# Designing a nanobody against the toxin RelE

The target was the bacterial addiction module toxin RelE: MQTVIETEEYLKDAKRVGLSEQERMSIVEYFARHPDAGDEIQGTGGARKVRFAGKGKGKRGGYRVITFFSGTDIPVFLLNVFAKNERIDLSQAERNELKVILGTLAAAYRRKRAR

The starting nanobody, numbered sequentially along its chain, was: EVQLQASGGGLVQAGGSLRLSCAASGRTSSIYLVAWFRQAPGKEREFVTAIRLKLDILSYTDSVKGRFTISRDNAKNTVYLEMNSLKPEDTAVYYCATSGSLVTLRSTYERSMDYWGQGTQVTVSS

Backbone model:
């Protein structure tokens, strides 16, 4: 079981797309057991996307969760969640930027743990 | 509760320079991301540049790379946008905004912002 962090941005997204508390808990539990789940987004340094079925919170479709997995030594981060009708295609420039951000985040967490 | 004051806009000839300021007050320790957006008449607001203060990461939209520089003065709680080699297509109202989110995708920057300043007009004449 790996620690899961719901980032502030993920929580804003969850509210925006109408995730229930039960759905949020289910997603956290899923990634605690499967931290490297989903398809890696190439060029991002560890971002992944996973699809989830929706449970009828005003929308009938599912959700896509964007995560960051860098290894078992730091938490898996939930970065964003989108409704299935939203576009989540990242340009090469966005992927490059995300790689820098995520690499810096991982290094900071590893430094914090080493203390 | 963060208050933002954007200033420094004006009229300048093509090829000229301006420096915009975004001064923050209130609960400034919660600011992790400062971004500049612009909106030309009849167009959607677009991302220009951002600085992640805790990580010292700078981001620029392609059309301003090499011409615009974002920087900060922590003593004054102010972020600057130095605009050089200005073009008529840079004419817009420029807005600064801040977020407490440490990690954001560029495609979600605008909706991630917690606080917005009032805009400052930049007009570049040919």
């Amino acid at each position: 079981m790996q620690t899961v962090i719901e980032t502030e941005e993920y929580l804003k997204d969850a509210k925006r797309v109408g995730l229930s508390e039960q759905e949020r808990m289910s997603i956290v539990e899923y990634f605690a057991r499967h931290p490297d789940a989903g398809d890696e987004i190439q060029g991002t340094g560890g971002a992944r996307k996973v699809r989830f079925a929706g449970k009828g919170k005003g929308k009938r479709g599912g959700y896509r969760v964007i995560t960051f997995f860098s290894g078992t030594d730091i938490p898996v981060f939930l970065l964003n969640v989108f409704a299935k009708n939203e576009r989540i295609d990242l340009s090469q420039a966005e992927r490059n930027e995300l790689k820098v951000i995520l690499g810096t985040l991982a290094a900071a967490y590893r430094r914090k743990r080493a203390r | 509760e963060v208050q933002l004051q954007a200033s420094g806009g004006g009229l300048v000839q093509a090829g000229g320079s301006l420096r915009l300021s975004c001064a923050a007050s209130g609960r400034t320790s919660s600011i992790y991301l400062v971004a500049w957006f612009r909106q030309a008449p009849g167009k959607e607001r677009e991302f220009v540049t951002a600085i992640r203060l805790k990580l010292d990461i700078l981001s620029y939209t392609d059309s301003v790379k090499g011409r615009f520089t974002i920087s900060r003065d922590n003593a004054k709680n102010t972020v600057y946008l130095e605009m050089n080699s200005l073009k008529p297509e840079d004419t817009a109202v420029y807005y600064c905004a801040t977020s407490g989110s440490l990690v954001t995708l560029r495609s979600t920057y605008e909706r991630s912002m917690d606080y917005w300043g009032q805009g400052t007009q930049v007009t570049v004449s040919s």

All structures and outcomes here were computed, so "stronger" and "weaker" describe predictions, not measured affinities.

1. The first variant made two replacements in the nanobody's CDR3 loop, S to D at position 101 and S to N at position 112. Predicted binding was much weaker than for its parent, the starting design. Both serines had hydrogen-bonded to the target's E9 and K12, with S112 reaching K12 through a backbone bond. The variant could not be placed reliably on RelE, so its new contacts were unknown. An aspartate beside the acidic E9 may have been repelled, but its effect could not be separated from the asparagine's. The parent was kept.

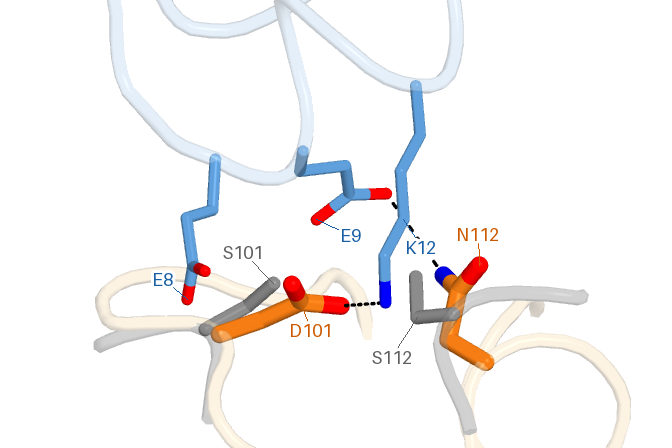
S to D at position 101 and S to N at position 112 are shown near target E8, E9 and K12, with old side chains gray, new ones orange and target residues blue. Dashes in these pictures mark polar contacts in a single prediction; only those that persist from model to model count as bonds in the text.

2. Pairing S to N at position 101 with L to T at position 105, also in CDR3, made predicted binding far weaker. The binder's L105 had rested against a largely hydrophobic target patch formed by N80, F82, L90 and L98. Threonine is shorter and more polar and probably covered that patch poorly, while asparagine may have disturbed the hydrogen bonds at position 101. No dependable model of the complex emerged, and neither replacement was retained.

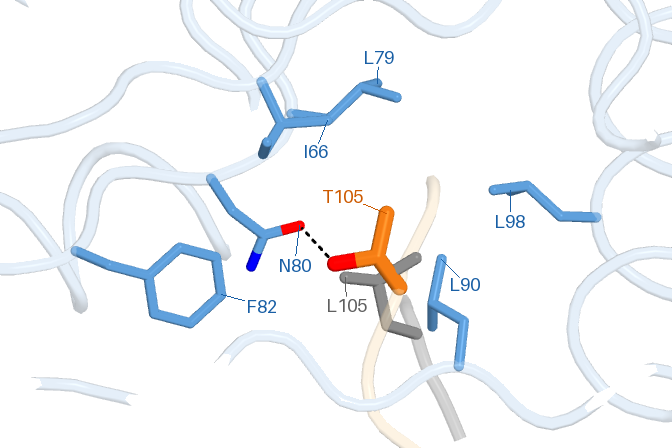
L to T at position 105 is shown among target I66, L79, N80, F82, L90 and L98.

3. This variant carried only L to Q at position 105, and predicted binding was weaker. Its position on the target was uncertain, but the loss could be traced to a single replacement. Glutamine likely brought a polar amide to a spot where target F82, L90 and L98 favored a hydrocarbon side chain. The leucine stayed.

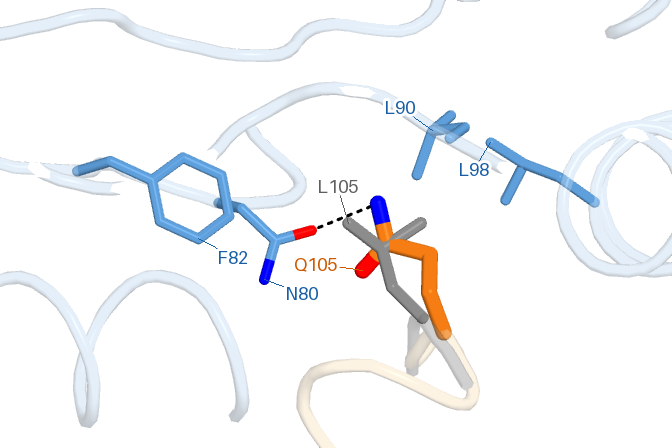
L to Q at position 105 appears beside target N80, F82, L90 and L98.

4. Two CDR3 replacements, T to V at position 104 and D to L at position 114, together weakened predicted binding. In the parent, binder T104 lay against target E9, and binder D114 formed a salt bridge with target K12. Leucine cannot make that charge pair, and valine lacks threonine's hydroxyl. Without a trustworthy bound structure, this variant alone could not show which change mattered. The starting design remained the parent.

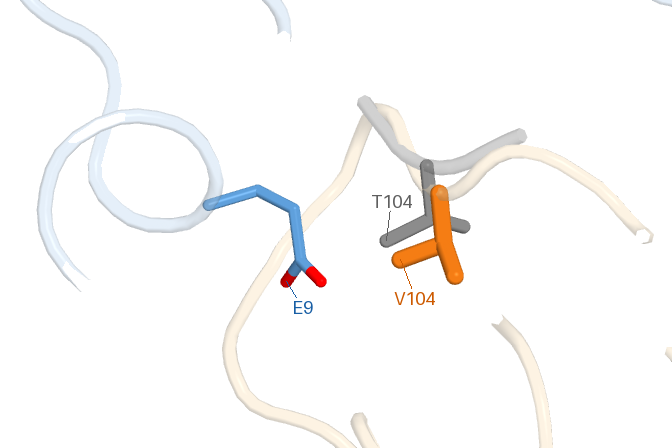
T to V at position 104 is drawn with target E9.

5. With Y to I at position 109 and D to V at position 114, both in CDR3, predicted binding was about the same. Binder Y109 had hydrogen-bonded to target E97, whereas isoleucine found no consistent partner. Binder V114 only grazed target K12 in place of the old salt bridge, and binder S101 also lost its hydrogen bond to that lysine. The contacts did not explain why these losses cost so little, though the result suggested that none of these bonds was essential. The parent was unchanged.

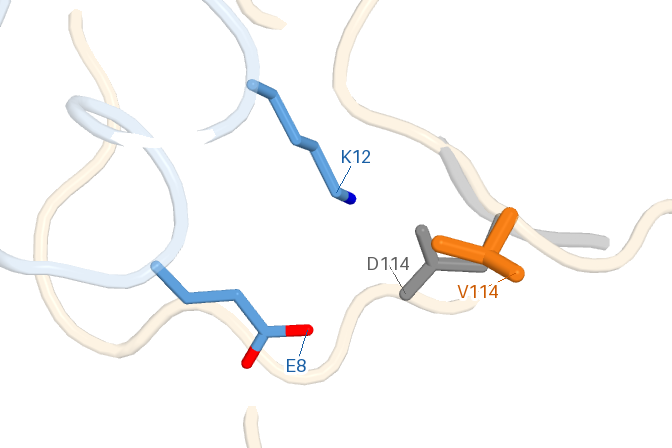
D to V at position 114 is shown with target E8 and K12.

6. On its own, T to V at position 104 gave stronger predicted binding. Threonine had sat against target E9, but valine settled against the target's L79 and L98. The two side chains have nearly the same shape, so exchanging a hydroxyl for a methyl probably let this part of the loop join the hydrophobic surface. The gain came despite a lost backbone hydrogen bond between binder S112 and target K12. It also pointed to the leucine at position 114 as the liability in variant 4, at least in that pairing. This design became the parent.

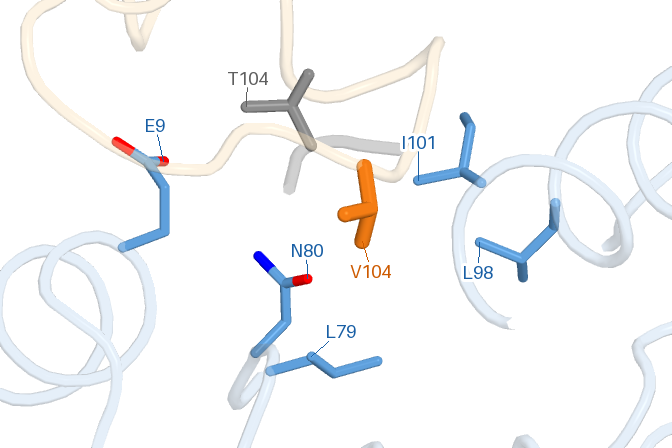
T to V at position 104 appears among target E9, L79, N80, L98 and I101.

7. Next came L to R at position 102 and V to H at position 103, neighbors in CDR3. Predicted binding became much weaker. Binder L102 had brushed the target's E9 and L105, and arginine made only slight contact with target I101. Binder V103 had leaned on target E9, while histidine lay against target T7 and L79. Meanwhile, binder V104 lost its hold on target L79 and L98, and binder L105 traded target L90 for L98. The larger, more polar side chains may have pushed V104 out of place. Both were discarded.

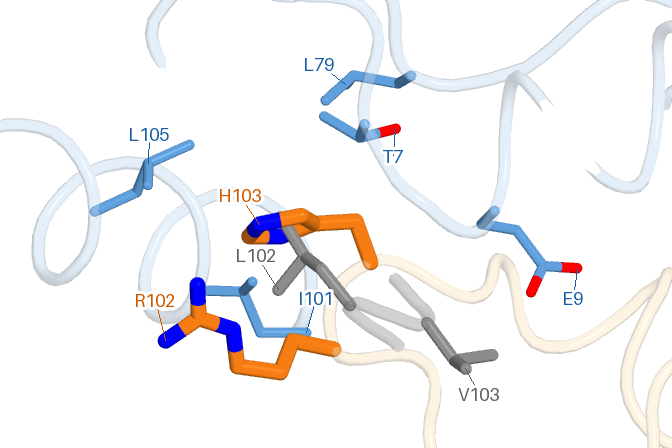
V to H at position 103 and L to R at position 102 are shown with target T7, E9, L79, I101 and L105.

8. Combining V to T at position 103 with L to Y at position 105 left predicted binding far weaker. The parent's V103 touched target E9, and its L105 fitted against target N80, F82 and L90. Tyrosine's long, rigid side chain may have been too big for the leucine's site, although threonine could have contributed and no reliable complex was available to check. The parent from variant 6 stood.

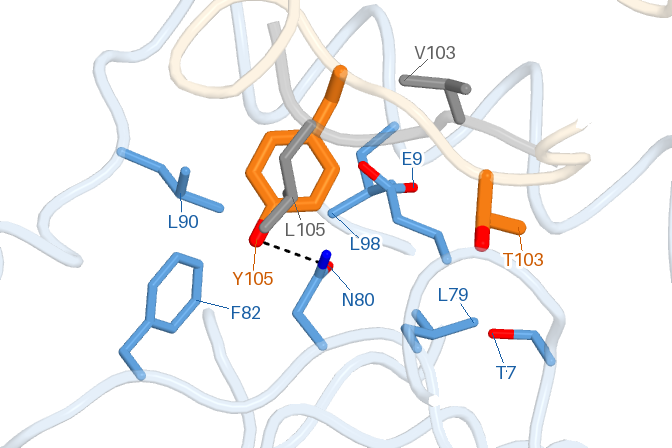
L to Y at position 105 and V to T at position 103 appear near target residues including E9, N80, F82 and L90.

9. This variant joined R to H at position 52, in CDR2, with S to F at position 112, in CDR3. Predicted binding was stronger. Histidine rested on target I101, as arginine had. Phenylalanine gave up serine's hydrogen bond to target E9 and instead lay against E9 and K12, while binder L105 shifted from target L90 to L98. Even charged residues have hydrocarbon stems, and covering these with a ring plausibly helped, though neither replacement was tested alone. Both were carried into the new parent.

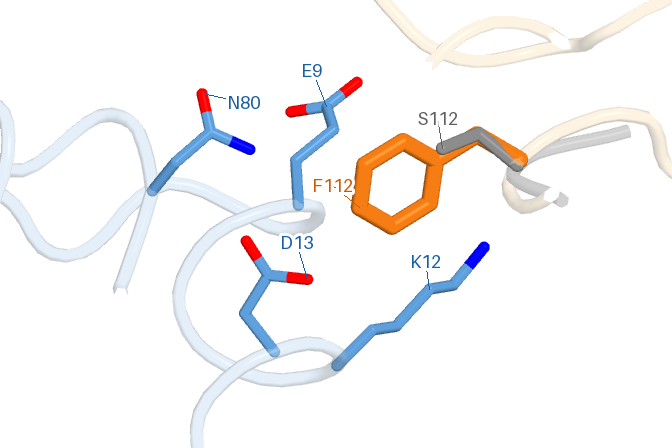
S to F at position 112 is drawn beside target E9, K12, D13 and N80.

10. After L to M at position 105 and R to N at position 106, predicted binding was much weaker. In the parent's CDR3, L105 contacted target N80, F82 and L98, while R106 lay along target E94 and formed a salt bridge with E97. Asparagine has neither arginine's reach nor its charge, and methionine is more flexible than leucine. Either could have loosened the loop's grip, but the variant's placement was too uncertain to tell. The parent was retained.

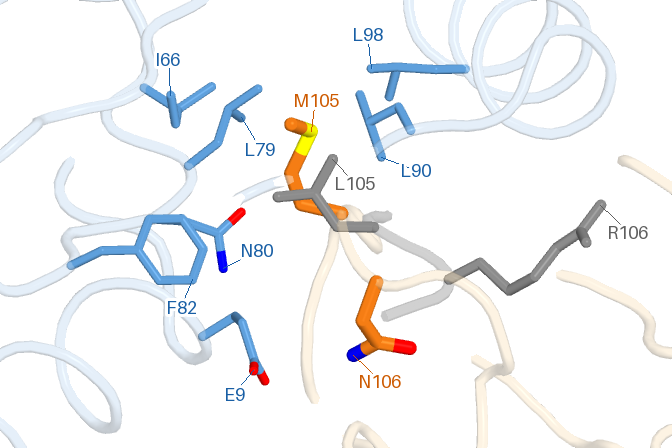
L to M at position 105 and R to N at position 106 are shown with target residues including N80, F82, L90 and L98.

11. Changing H to F at position 52 in CDR2 and R to Y at position 111 in CDR3 sharply weakened predicted binding. Binder H52 had touched target I101. Binder R111 had formed a salt bridge with target D13 while lying against the similarly charged R16. Tyrosine would remove both the repulsion and the attraction, so the salt bridge may have been worth more than the repulsion cost. The phenylalanine could also have been responsible, and no convincing arrangement emerged. Neither change was kept.

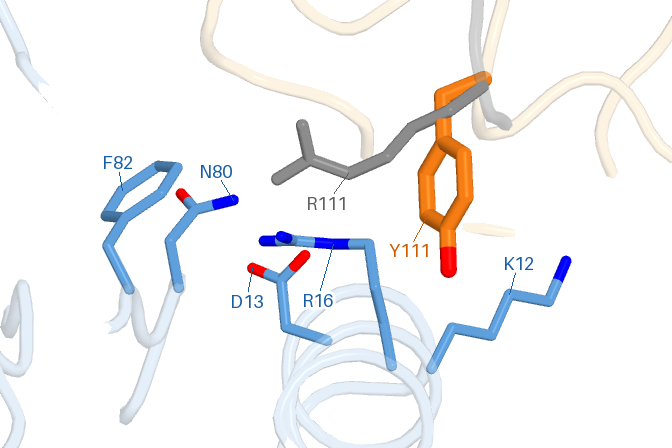
R to Y at position 111 appears with target K12, D13, R16, N80 and F82.

12. A single replacement, V to L at position 104, produced weaker predicted binding. Valine had nestled against target L79, L98 and I101, whereas leucine kept L79 and I101 but lost L98. Hydrophobicity alone was apparently not enough here. Taken with the earlier threonine, the result suggested a site suited to a side chain both nonpolar and compact. Valine remained in the parent.

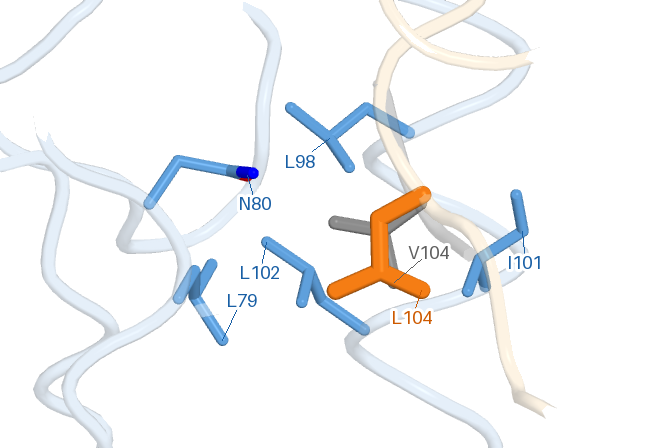
V to L at position 104 is shown among target L79, N80, L98, I101 and L102.

13. The CDR3 pair of R to L at position 106 and T to S at position 108 made predicted binding much weaker. Binder R106 had run alongside target E94 and paired with E97, and binder T108 had touched target F82. Leucine offers those glutamates no positive charge, and serine lacks a methyl to set against the aromatic ring. Both were plausible costs, although the new contacts could not be modelled with confidence. The variant was dropped.

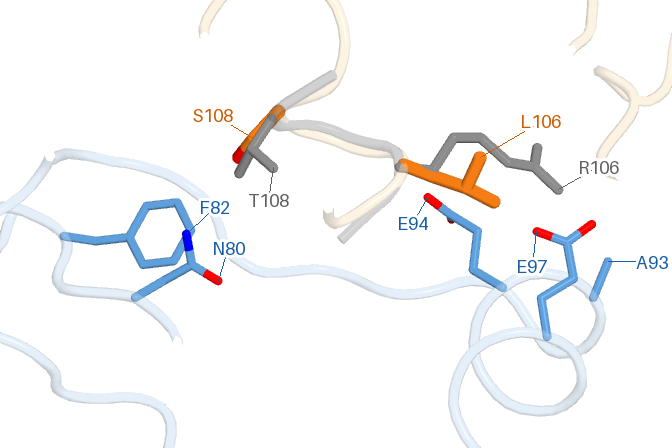
R to L at position 106 and T to S at position 108 are laid onto the parent's pose near target N80, F82, A93, E94 and E97.

14. With S to T at position 101 and V to P at position 103, predicted binding was much stronger. In this parent, S101 hydrogen-bonded to target E8 and rested on E9. Threonine pressed against both glutamates and hydrogen-bonded to E9, while proline, like the valine before it, only skimmed E9. Elsewhere, binder L105 reached target I66, and binder L55 lost contact with target T104. Threonine may have added packing while keeping a hydroxyl, and proline may have stiffened CDR3 in a favorable shape, but their contributions were not separated. The variant became the parent.

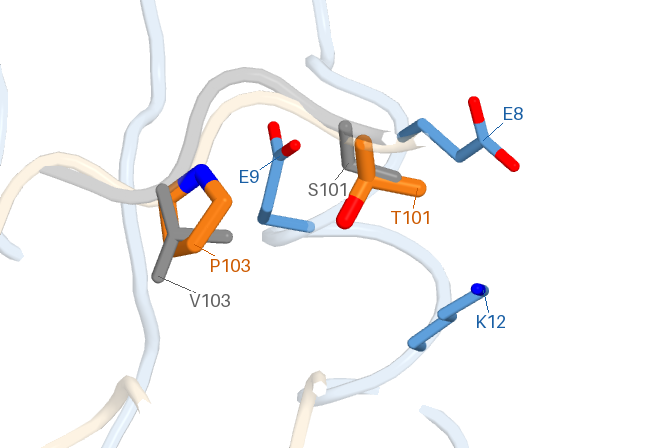
S to T at position 101 and V to P at position 103 are drawn with target E8, E9 and K12.

15. Putting T to I at position 101 together with F to M at position 112 gave weaker predicted binding. Isoleucine still touched target E8 and E9 and added K12, but could not make threonine's hydrogen bond to E9. Binder L102 lost its backbone hydrogen bond to E9 as well. Methionine covered target E9 and K12, as phenylalanine had. Farther away, binder L105 exchanged target I66 for L90, and binder L55 regained target T104. The missing hydrogen bonds offered one likely explanation, and the missing ring another. The parent was kept.

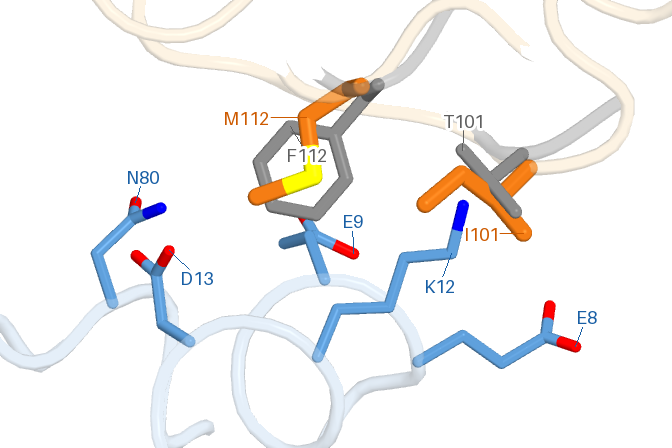
F to M at position 112 and T to I at position 101 appear beside target E8, E9, K12, D13 and N80.

16. This variant carried S to I at position 107 and R to P at position 111, both in CDR3, and its predicted binding was far weaker. The parent's S107 had only light contact with target E94, while its R111 paired with target D13 and lay against R16. Proline would erase that salt bridge and restrict the backbone, and isoleucine might crowd the loop near E94. With no well-defined complex, both explanations stayed tentative, and the parent was unchanged.

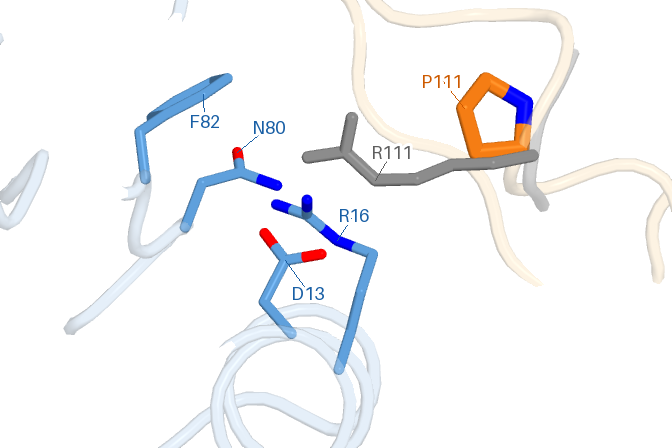
R to P at position 111 is laid onto the parent's pose near target D13, R16, N80 and F82.

The best design was variant 14, with much stronger predicted binding than the starting nanobody. It carried R to H at position 52, S to T at position 101, V to P at position 103, T to V at position 104 and S to F at position 112.

Its sequence was: EVQLQASGGGLVQAGGSLRLSCAASGRTSSIYLVAWFRQAPGKEREFVTAIHLKLDILSYTDSVKGRFTISRDNAKNTVYLEMNSLKPEDTAVYYCATSGTLPVLRSTYERFMDYWGQGTQVTVSS

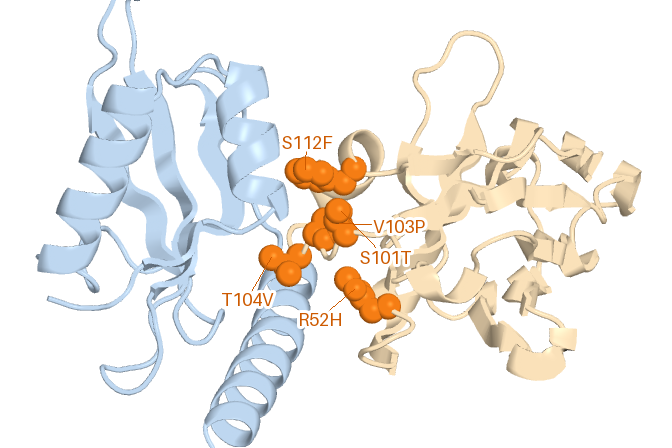
The whole final complex is shown with RelE in pale blue, the nanobody in pale orange and the side chains that differ from the start as orange spheres.

Against RelE, the predictions favored a CDR3 with a closely fitted hydrophobic center. Binder position 104 did best with a compact valine against target L98 and I101, outperforming both polar threonine and larger leucine. Position 105 favored leucine against target I66, N80, F82 and L98, with binder T108 also resting on F82. CDR2 extended the interface, setting I57 on target V100 and I101 and L55 on target L105, while its S59 hydrogen-bonded to target E97, although those binder residues were never varied.

Around that center, the predictions favored side chains matched to the target's charged helices. These were a small hydroxyl-bearing residue at binder position 101 by target E8 and E9, arginines at 106 and 111 for target E97 and D13, and an aromatic ring at 112 over target E9 and K12. Proline at 103 accompanied the large gain while making little contact itself. All of these preferences came from paired replacements, so they were less certain. The predictions argued against polar or oversized residues at 104 and 105 and, more tentatively, against removing the hydroxyl at 101 or either arginine.